Tuning a nanobody against a plant HMA domain

The target is an HMA domain-containing protein from rosids: MKQKIVIKVQMNCQKCRTKALKVVASANGVNFLGLEGDDKDKVVVIGDGMDAVKLINCLRKKVGHSDIISLGEVEAK

The starting binder is a nanobody, numbered sequentially along its chain: QVQLQESGGGLVQAGGSLRLSCAASGSTDNINQMGWYRQAPGKEREFVAAINIRGSTVYADSVKGRFTISRDNAKNTVYLQMNSLKPEDTAVYYCAVLRLGDDAEQYWGQGTQVTVSS

The predicted pose of the binder on its target:
């Protein structure tokens, strides 16, 4: 069973978005990453066994203000 | 700069199969997530499947169980095996590649038409 996490990140520049994607790509258990929203300010993360608290804390430390918008399970079937 | 070459599209009857390929060339260091999106006429582009550099996969619900994504890292190529095709799968299929070098860059192929007749 995979988790889906949507995180709103304060990232107003291309460099900030790059850092956000790199943080997410390096996190344990990440299978998919992408950007959503009109302003491309939401990071969509799908994976197995992810630590959502650790991930958001890393984003806050390295990128900027971050809030979990949604967290749920996605069914493989 | 990454160039993407898609192949494998075409016309097939419902229930049939197709295999799409997308080969990346150029600056292929730091290629990470590779995947497929599709766009039917008059609709928004939608996610189909992705595979990361470790081989972990994610599928859209509408294709799960019928489509299989795979990659060959030595050739920088991603594949989409499409089985049990339905008319609803008719779309232009786009290869997508995420490169995480100094900047994060998303590259798109030109698209390949898949048409499923009933």
């Amino acid at each position: 069973m995979k988790q889906k996490i949507v995180i709103k990140v304060q990232m107003n520049c291309q460099k900030c978005r790059t850092k956000a994607l790199k943080v997410v790509a390096s996190a344990n258990g990440v299978n998919f990453l992408g950007l959503e929203g009109d302003d491309k300010d939401k990071v969509v993360v799908i994976g197995d066994g992810m630590d959502a608290v650790k991930l958001i804390n890393c984003l806050r430390k390295k990128v900027g203000h971050s809030d979990i918008i949604s967290l749920g399970e996605v069914e493989a079937k | 700069q990454v160039q993407l070459q898609e192949s494998g599209g075409g016309l097939v009857q419902a229930g049939g199969s197709l295999r799409l390929s997308c080969a990346a060339s150029g600056s292929t260091d730091n290629i990470n997530q590779m995947g497929w999106y599709r766009q039917a006429p008059g609709k928004e582009r939608e996610f189909v499947a992705a595979i990361n550099i470790r081989g972990s996969t994610v599928y859209a619900d509408s294709v799960k169980g019928r489509f299989t994504i795979s990659r060959d890292n030595a050739k920088n190529t991603v594949y989409l095996q499409m089985n049990s095709l339905k008319p609803e799968d008719t779309a232009v299929y786009y290869c997508a590649v995420l490169r995480l070098g100094d900047d994060a860059e998303q590259y798109w192929g030109q698209g390949t038409q898949v048409t499923v007749s009933s």

All structures and binding effects here are computed predictions rather than laboratory measurements.

Q: The binder's Asn32, in CDR1, grazes target Ala25, while its Val58, in CDR2, packs on target Asn31, Phe32 and Ile46. Would N32I/V58H hurt its grip?

A: Yes, predicted binding is far weaker, with no reliable pose. Histidine may fit poorly on that largely nonpolar surface, but this step cannot separate the substitutions. The starting design remains the template, the best design so far and the base for the next step.

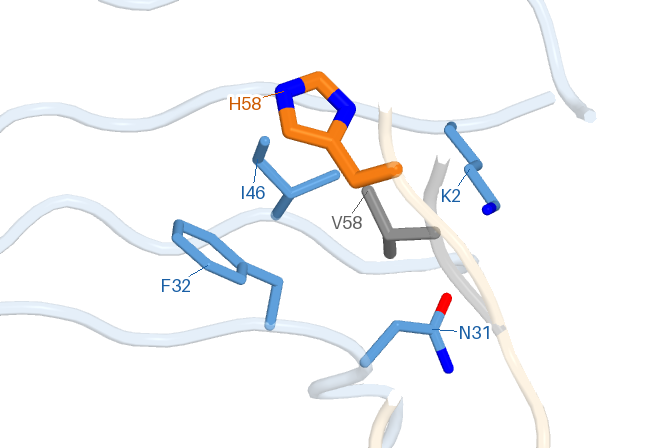
V58H near target Asn31, Phe32 and Ile46, with the old side chain gray, the new one orange and target residues blue. Dashes in these pictures mark polar contacts in a single prediction; the text follows the consensus of the predictions, so the two can differ.

Q: Binder Gln33 packs on target Phe32 and hydrogen-bonds to the Leu33 backbone. Binder Ser56 hydrogen-bonds to target Asn31, and Leu100, in CDR3, skims the target's helix. Does Q33W/S56L/L100D disrupt association?

A: Yes, severely, in the prediction, and no convincing complex forms. Losing two polar partners and placing a charge near target Leu21 could each contribute.

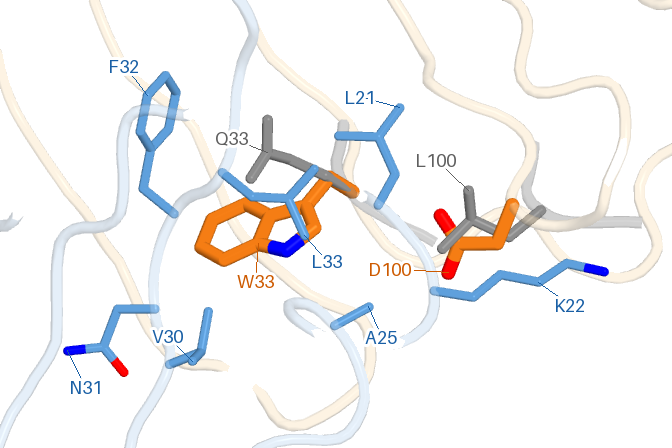
Q33W and L100D laid onto the earlier pose, near target Leu21, Ala25, Phe32 and Leu33.

Q: Does N32I alone, replacing the binder's light contact with target Ala25, compromise recognition?

A: No, predicted recognition is about the same. Ile32 packs on target Leu33 and binder Leu100 on target Lys22, without a clear benefit. This points to V58H as the likely problem in the first step. The template is unchanged.

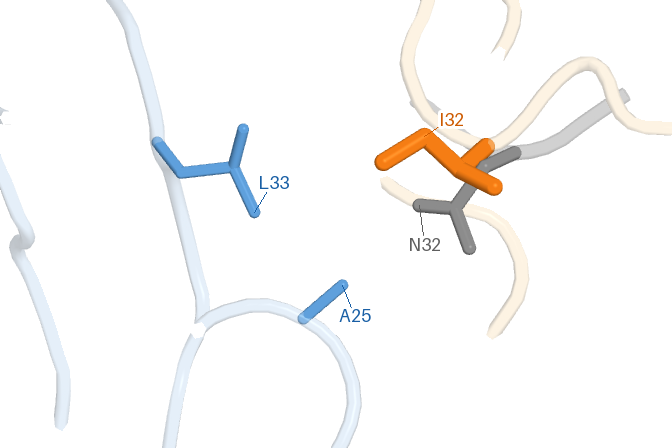
N32I beside target Ala25 and Leu33.

Q: In the template, Asn32 brushes target Ala25, Ser56 bonds to target Asn31, and Tyr59 has no steady contact. Would N32I/S56G/Y59F be expected to raise or lower binding?

A: Raise it, most likely, and this variant becomes the template. Ile32 again meets target Leu33, Gly56 only grazes Asn31, and Phe59 makes no lasting contact. Binder Asn52 now packs on target Asn31. Since N32I alone is neutral, the gain probably needs at least one CDR2 substitution. Glycine might let that loop settle more comfortably.

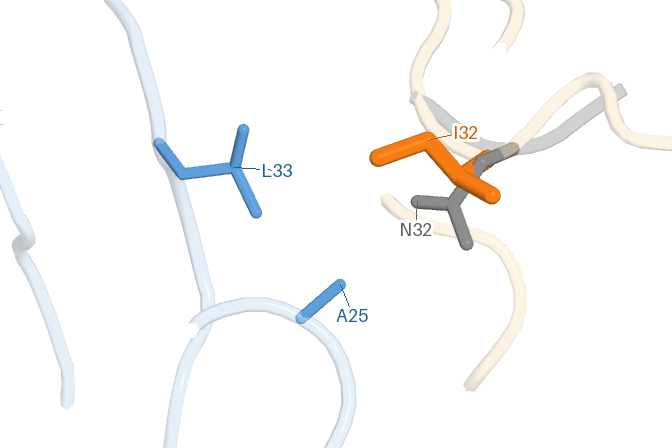
N32I with target Ala25 and Leu33.

Q: Binder Asn52 hydrogen-bonds to the backbone of target Val30 and Asn31, and Val58 rests on target Asn31, Phe32 and Ile46. Would N52H/V58P hurt the grip?

A: Yes, modelled binding falls sharply and no dependable pose emerges. Histidine may not reproduce asparagine's hydrogen bonds, and proline may distort the binder's backbone. Either could be enough.

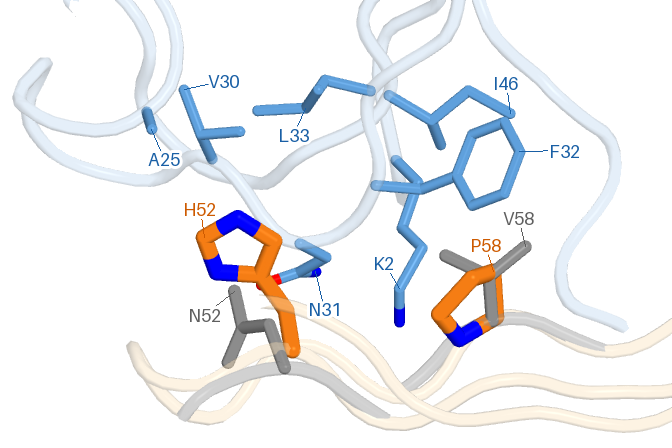
V58P and N52H laid onto the earlier pose, near target Val30, Asn31, Phe32 and Ile46.

Q: Leu98, in the binder's CDR3, packs on target Leu33. Does L98I disrupt association?

A: No, it is predicted to promote association and joins the template. Ile98 still packs on Leu33, but the pose shifts. Binder Tyr37 reaches target Glu36 and Asn52 packs on target Phe32, while binder Ile32, Phe47 and Ala50 lose their packing contacts. Binder Glu44 also approaches the like-charged target Asp38. Isoleucine branches closer to the backbone, which may favor this new seating, though the contact changes alone do not explain the gain.

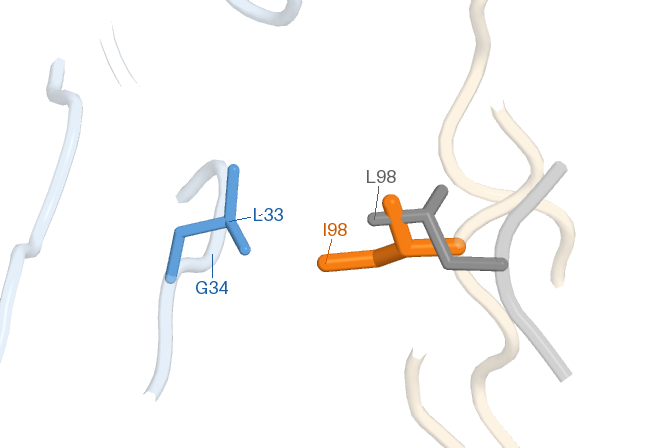
L98I beside target Leu33 and Gly34.

Q: The backbone of binder Asp102 hydrogen-bonds to target Lys22, and Asp103 lightly touches target Gln14 and Thr18. Binder Ala104 bonds to those two through its backbone and packs on Thr18, Leu21 and Lys22. Does D102V/D103T/A104V compromise recognition?

A: Yes, predicted recognition suffers badly, leaving no trustworthy pose. Three branched side chains in a row could reshape a loop whose backbone does much of the binding. Two negative charges also disappear beside a positively charged helix.

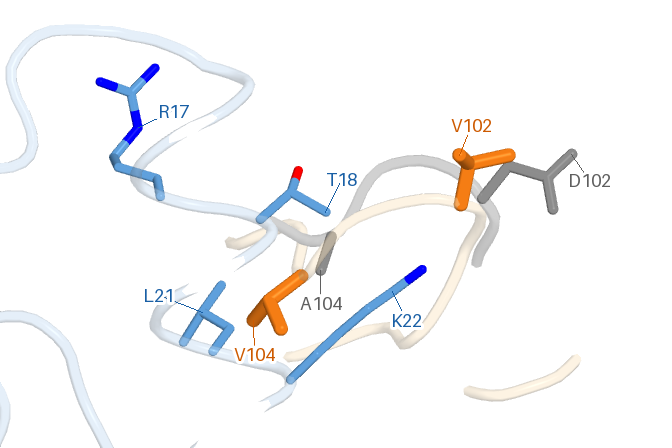
A104V and D102V laid onto the earlier pose, near target Arg17, Thr18, Leu21 and Lys22.

Q: Binder Asp103 makes only glancing contact with target Gln14 and Thr18. Would D103G alone be expected to raise or lower binding?

A: Lower it, most likely by a lot, and the complex cannot be placed with confidence. Such slight contacts do not explain the loss. Aspartate may support the loop's shape or supply useful charge, which would also fit the previous step. A residue can matter while hardly meeting the target.

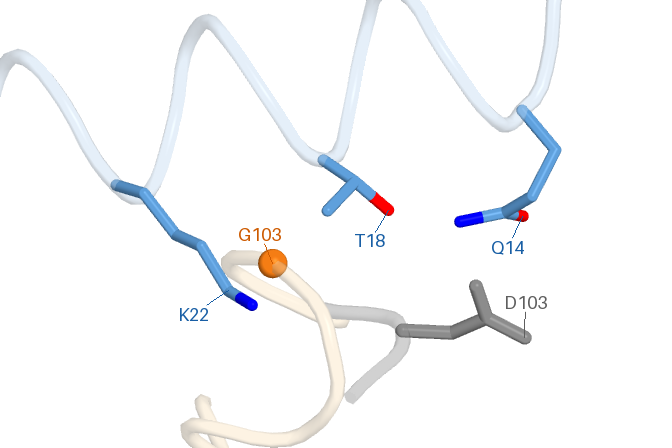
D103G laid onto the earlier pose, near target Gln14, Thr18 and Lys22.

Q: Binder Val58 now packs on target Phe32 and Ala76. Would V58H by itself hurt the grip?

A: Yes, computed binding is much weaker. His58 packs on Phe32 and Ile46, and binder Thr57 trades its backbone-to-backbone hydrogen bond with target Lys77 for a bond to target Lys2. The larger, more polar ring seems to move CDR2 away from the target's C-terminal tail.

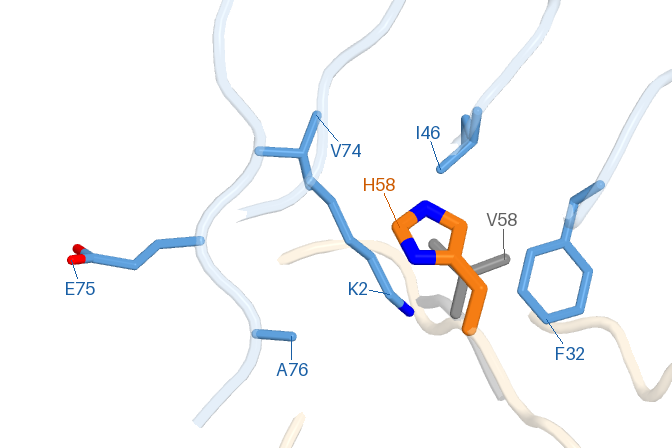
V58H among target Lys2, Phe32, Ile46 and Ala76.

Q: Does V58E, replacing that same valine against target Phe32 and Ala76, disrupt association?

A: Yes, the predicted disruption is large. Glu58 forms a salt bridge with target Lys2 and packs on Phe32 and Ile46. However, the backbone bond to Lys77 goes again, along with binder Glu105's salt bridge to target Arg17 and binder Gln106's packing on target Leu35. The site appears to prefer a compact nonpolar residue even when an opposite charge is within reach.

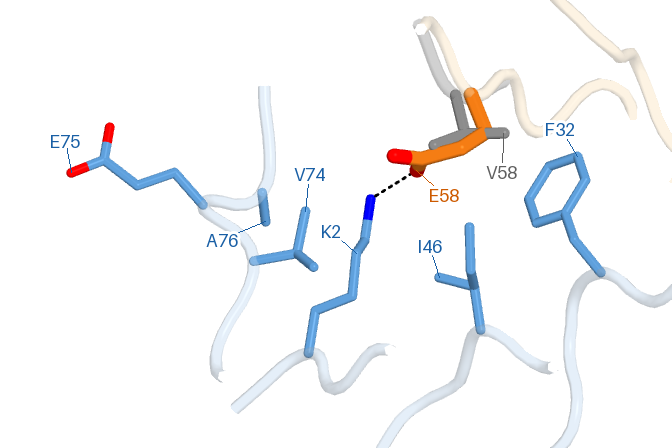
V58E among target Lys2, Phe32, Ile46 and Ala76.

Q: Binder Asn52 bonds to the target Asn31 backbone and packs on Phe32. Binder Gly56 skims target Phe32 and Lys77, and Glu105 pairs with target Arg17. Does N52H/G56T/E105K compromise recognition?

A: Yes, predicted recognition is far poorer, without a credible pose. Lysine would face a positive arginine, and both CDR2 substitutions add bulk. None can be singled out.

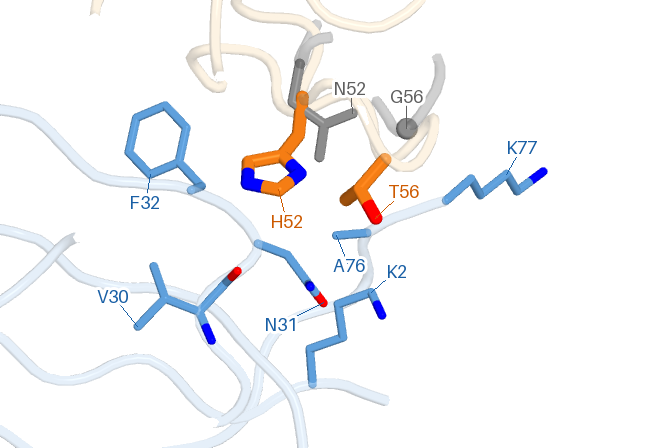
N52H and G56T near target Asn31, Phe32 and Lys77.

Q: Binder Leu100 only brushes target Leu21 and Ala25. Would L100F be expected to raise or lower binding?

A: Lower it, most likely. Phe100 does pack on Ala25, but binder Gly101 and Ala104 lose their backbone hydrogen bonds to target Lys22, Gln14 and Thr18. Elsewhere, binder Glu44 gains a salt bridge with target Lys42, while binder Arg45 nears the like-charged target Lys40. The ring may wedge CDR3 away from the helix, costing more than its packing earns.

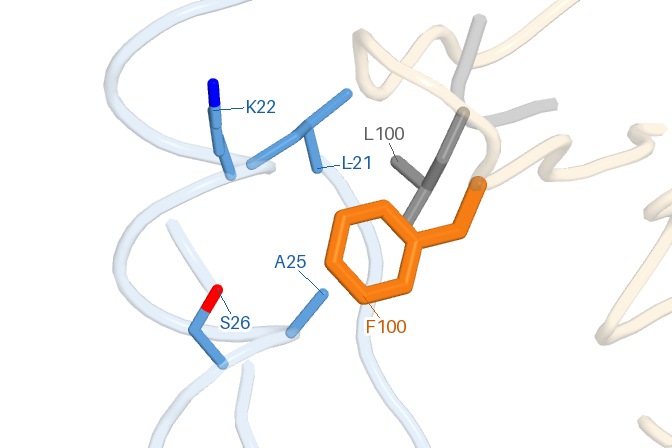
L100F beside target Leu21, Lys22 and Ala25.

Q: Binder Gly56 sits just at the edge of target Phe32 and Lys77. Would G56N hurt the grip?

A: Yes, it is predicted to weaken binding. Asn56 packs on target Asn31, and binder Phe47 and Ala50 return to target Phe32. Meanwhile, binder Asn52 leaves Phe32, and binder Thr57 and Val58 let go of target Lys77 and Ala76. A side chain here seems to push CDR2 toward its earlier arrangement, consistent with glycine helping in the fourth step.

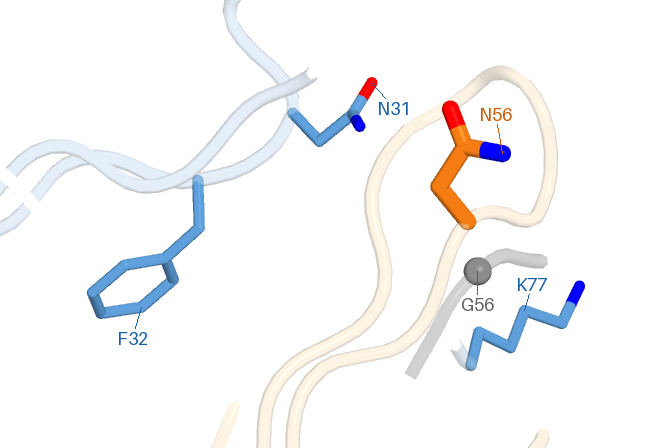
G56N near target Asn31, Phe32 and Lys77.

Q: Binder Thr57 shares a backbone hydrogen bond with target Lys77, and binder Glu105 forms a salt bridge with target Arg17. Does T57W/E105D disrupt association?

A: No, predicted association improves, making this the new template. Trp57 keeps the backbone bond and adds packing on Lys77, while Asp105 keeps the salt bridge. Binder Tyr37 gains a hydrogen bond to target Glu36, and Leu100 packs on target Ala25. Tryptophan's broad ring suits the hydrocarbon stretch of a lysine, and the shorter acid may draw CDR3 closer, but their shares of the gain are unknown.

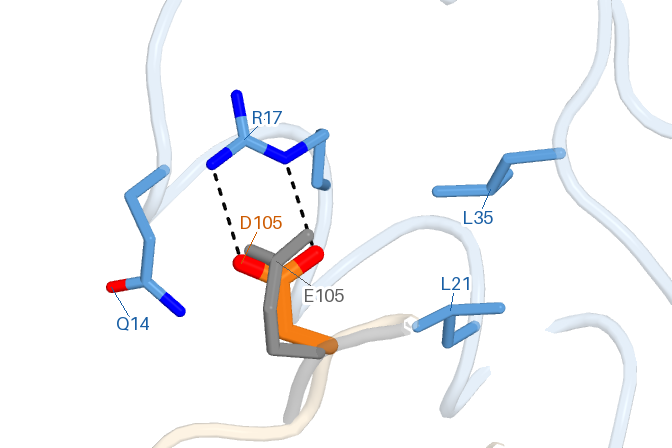
E105D near target Gln14, Arg17, Leu21 and Leu35.

Q: Binder Trp57 packs on and bonds to target Lys77, while Phe59 grazes target Val74. Does restoring the original residues with W57T/F59Y compromise recognition?

A: Yes, computed recognition declines. Thr57 only skims target Ala76 and Lys77, and Tyr59 has no steady contact. A looser hold on the tail is a plausible cause, although the added tyrosine hydroxyl could also matter.

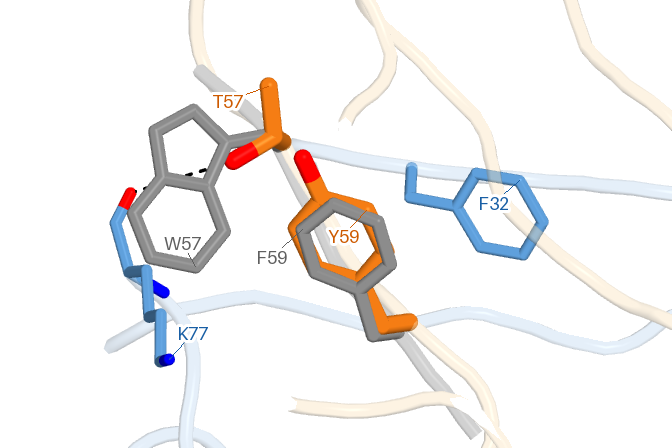
W57T and F59Y with target Phe32 and Lys77.

Q: Binder Gln33 packs on target Phe32 and bonds to the Leu33 backbone, and Ala104 nestles against target Thr18, Leu21 and Lys22. Would Q33S/A104S be expected to raise or lower binding?

A: Lower it, most likely by a wide margin. Ser33 hardly reaches Leu33, apparently too short for glutamine's job. Ser104 keeps the backbone bonds to target Gln14 and Thr18 but stops packing on Lys22, and binder Tyr37 loses its bond to target Glu36. The contacts cast more suspicion on Q33S, though neither substitution is tested alone.

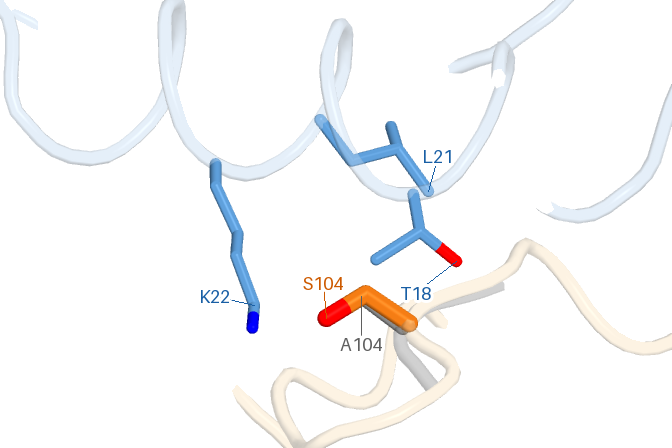
A104S against target Thr18, Leu21 and Lys22.

Q: Binder Trp57 holds target Lys77 through both packing and a backbone bond. Would W57E hurt the grip?

A: Yes, predicted binding drops steeply. Glu57 only brushes target Lys2 and Lys77, forming no salt bridge with either. Binder Val58 leaves target Ala76, Asn52 leaves target Phe32, and Tyr37 loses its bond to target Glu36. A broad packing surface seems more useful here than a complementary charge.

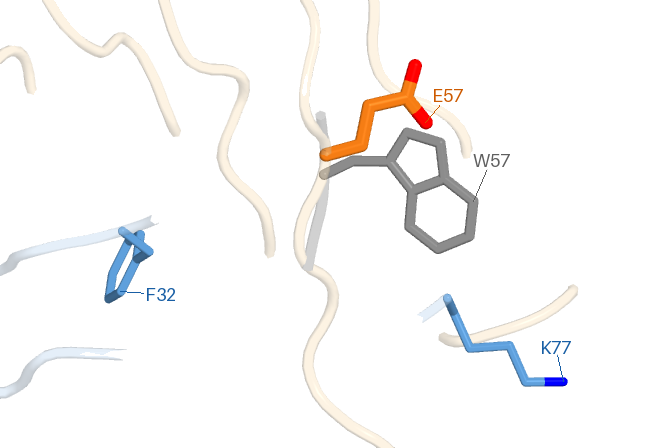
W57E near target Phe32 and Lys77.

The best design overall carries N32I/S56G/T57W/Y59F/L98I/E105D. It is predicted to bind far better than the start, with a confidently modelled interface: QVQLQESGGGLVQAGGSLRLSCAASGSTDNIIQMGWYRQAPGKEREFVAAINIRGGWVFADSVKGRFTISRDNAKNTVYLQMNSLKPEDTAVYYCAVIRLGDDADQYWGQGTQVTVSS

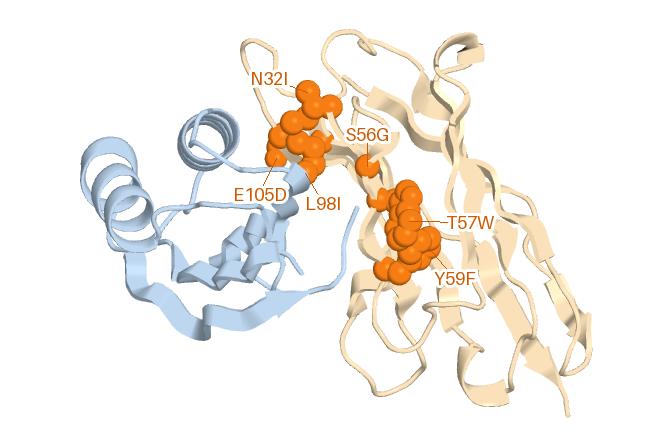
The final complex, with the target pale blue, the binder pale orange and side chains that differ from the start as orange spheres.

So what does this target want? Along its exposed strand, the predictions favor binder Gln33 and Asn52, which pack on target Phe32 while hydrogen-bonding to the neighboring backbone. They also favor a compact, nonpolar Val58 against Phe32 and the nearby tail, and the branched Ile98 on target Leu33. Binder Tyr37 and Gln106 extend this contact to target Glu36 and Leu35.

At the target's tail, the favored arrangement is a side-chain-free Gly56 followed by a large aromatic Trp57 lying on target Lys77, with binder Lys64 pairing with target Glu75. Along the helix, it is a CDR3 that keeps the backbone of Gly101, Asp102 and Ala104 within hydrogen-bonding reach. That goes with a moderately sized Leu100, a retained Asp103, a small residue at 104 and an acid at 105 facing target Arg17.

The predictions argue against histidine or glutamate at binder position 58, asparagine at 56, glutamate at 57, phenylalanine at 100 and glycine at 103. Above all, they disfavor gaining one attractive side-chain contact at the expense of the backbone hydrogen bonds to the helix or the tail.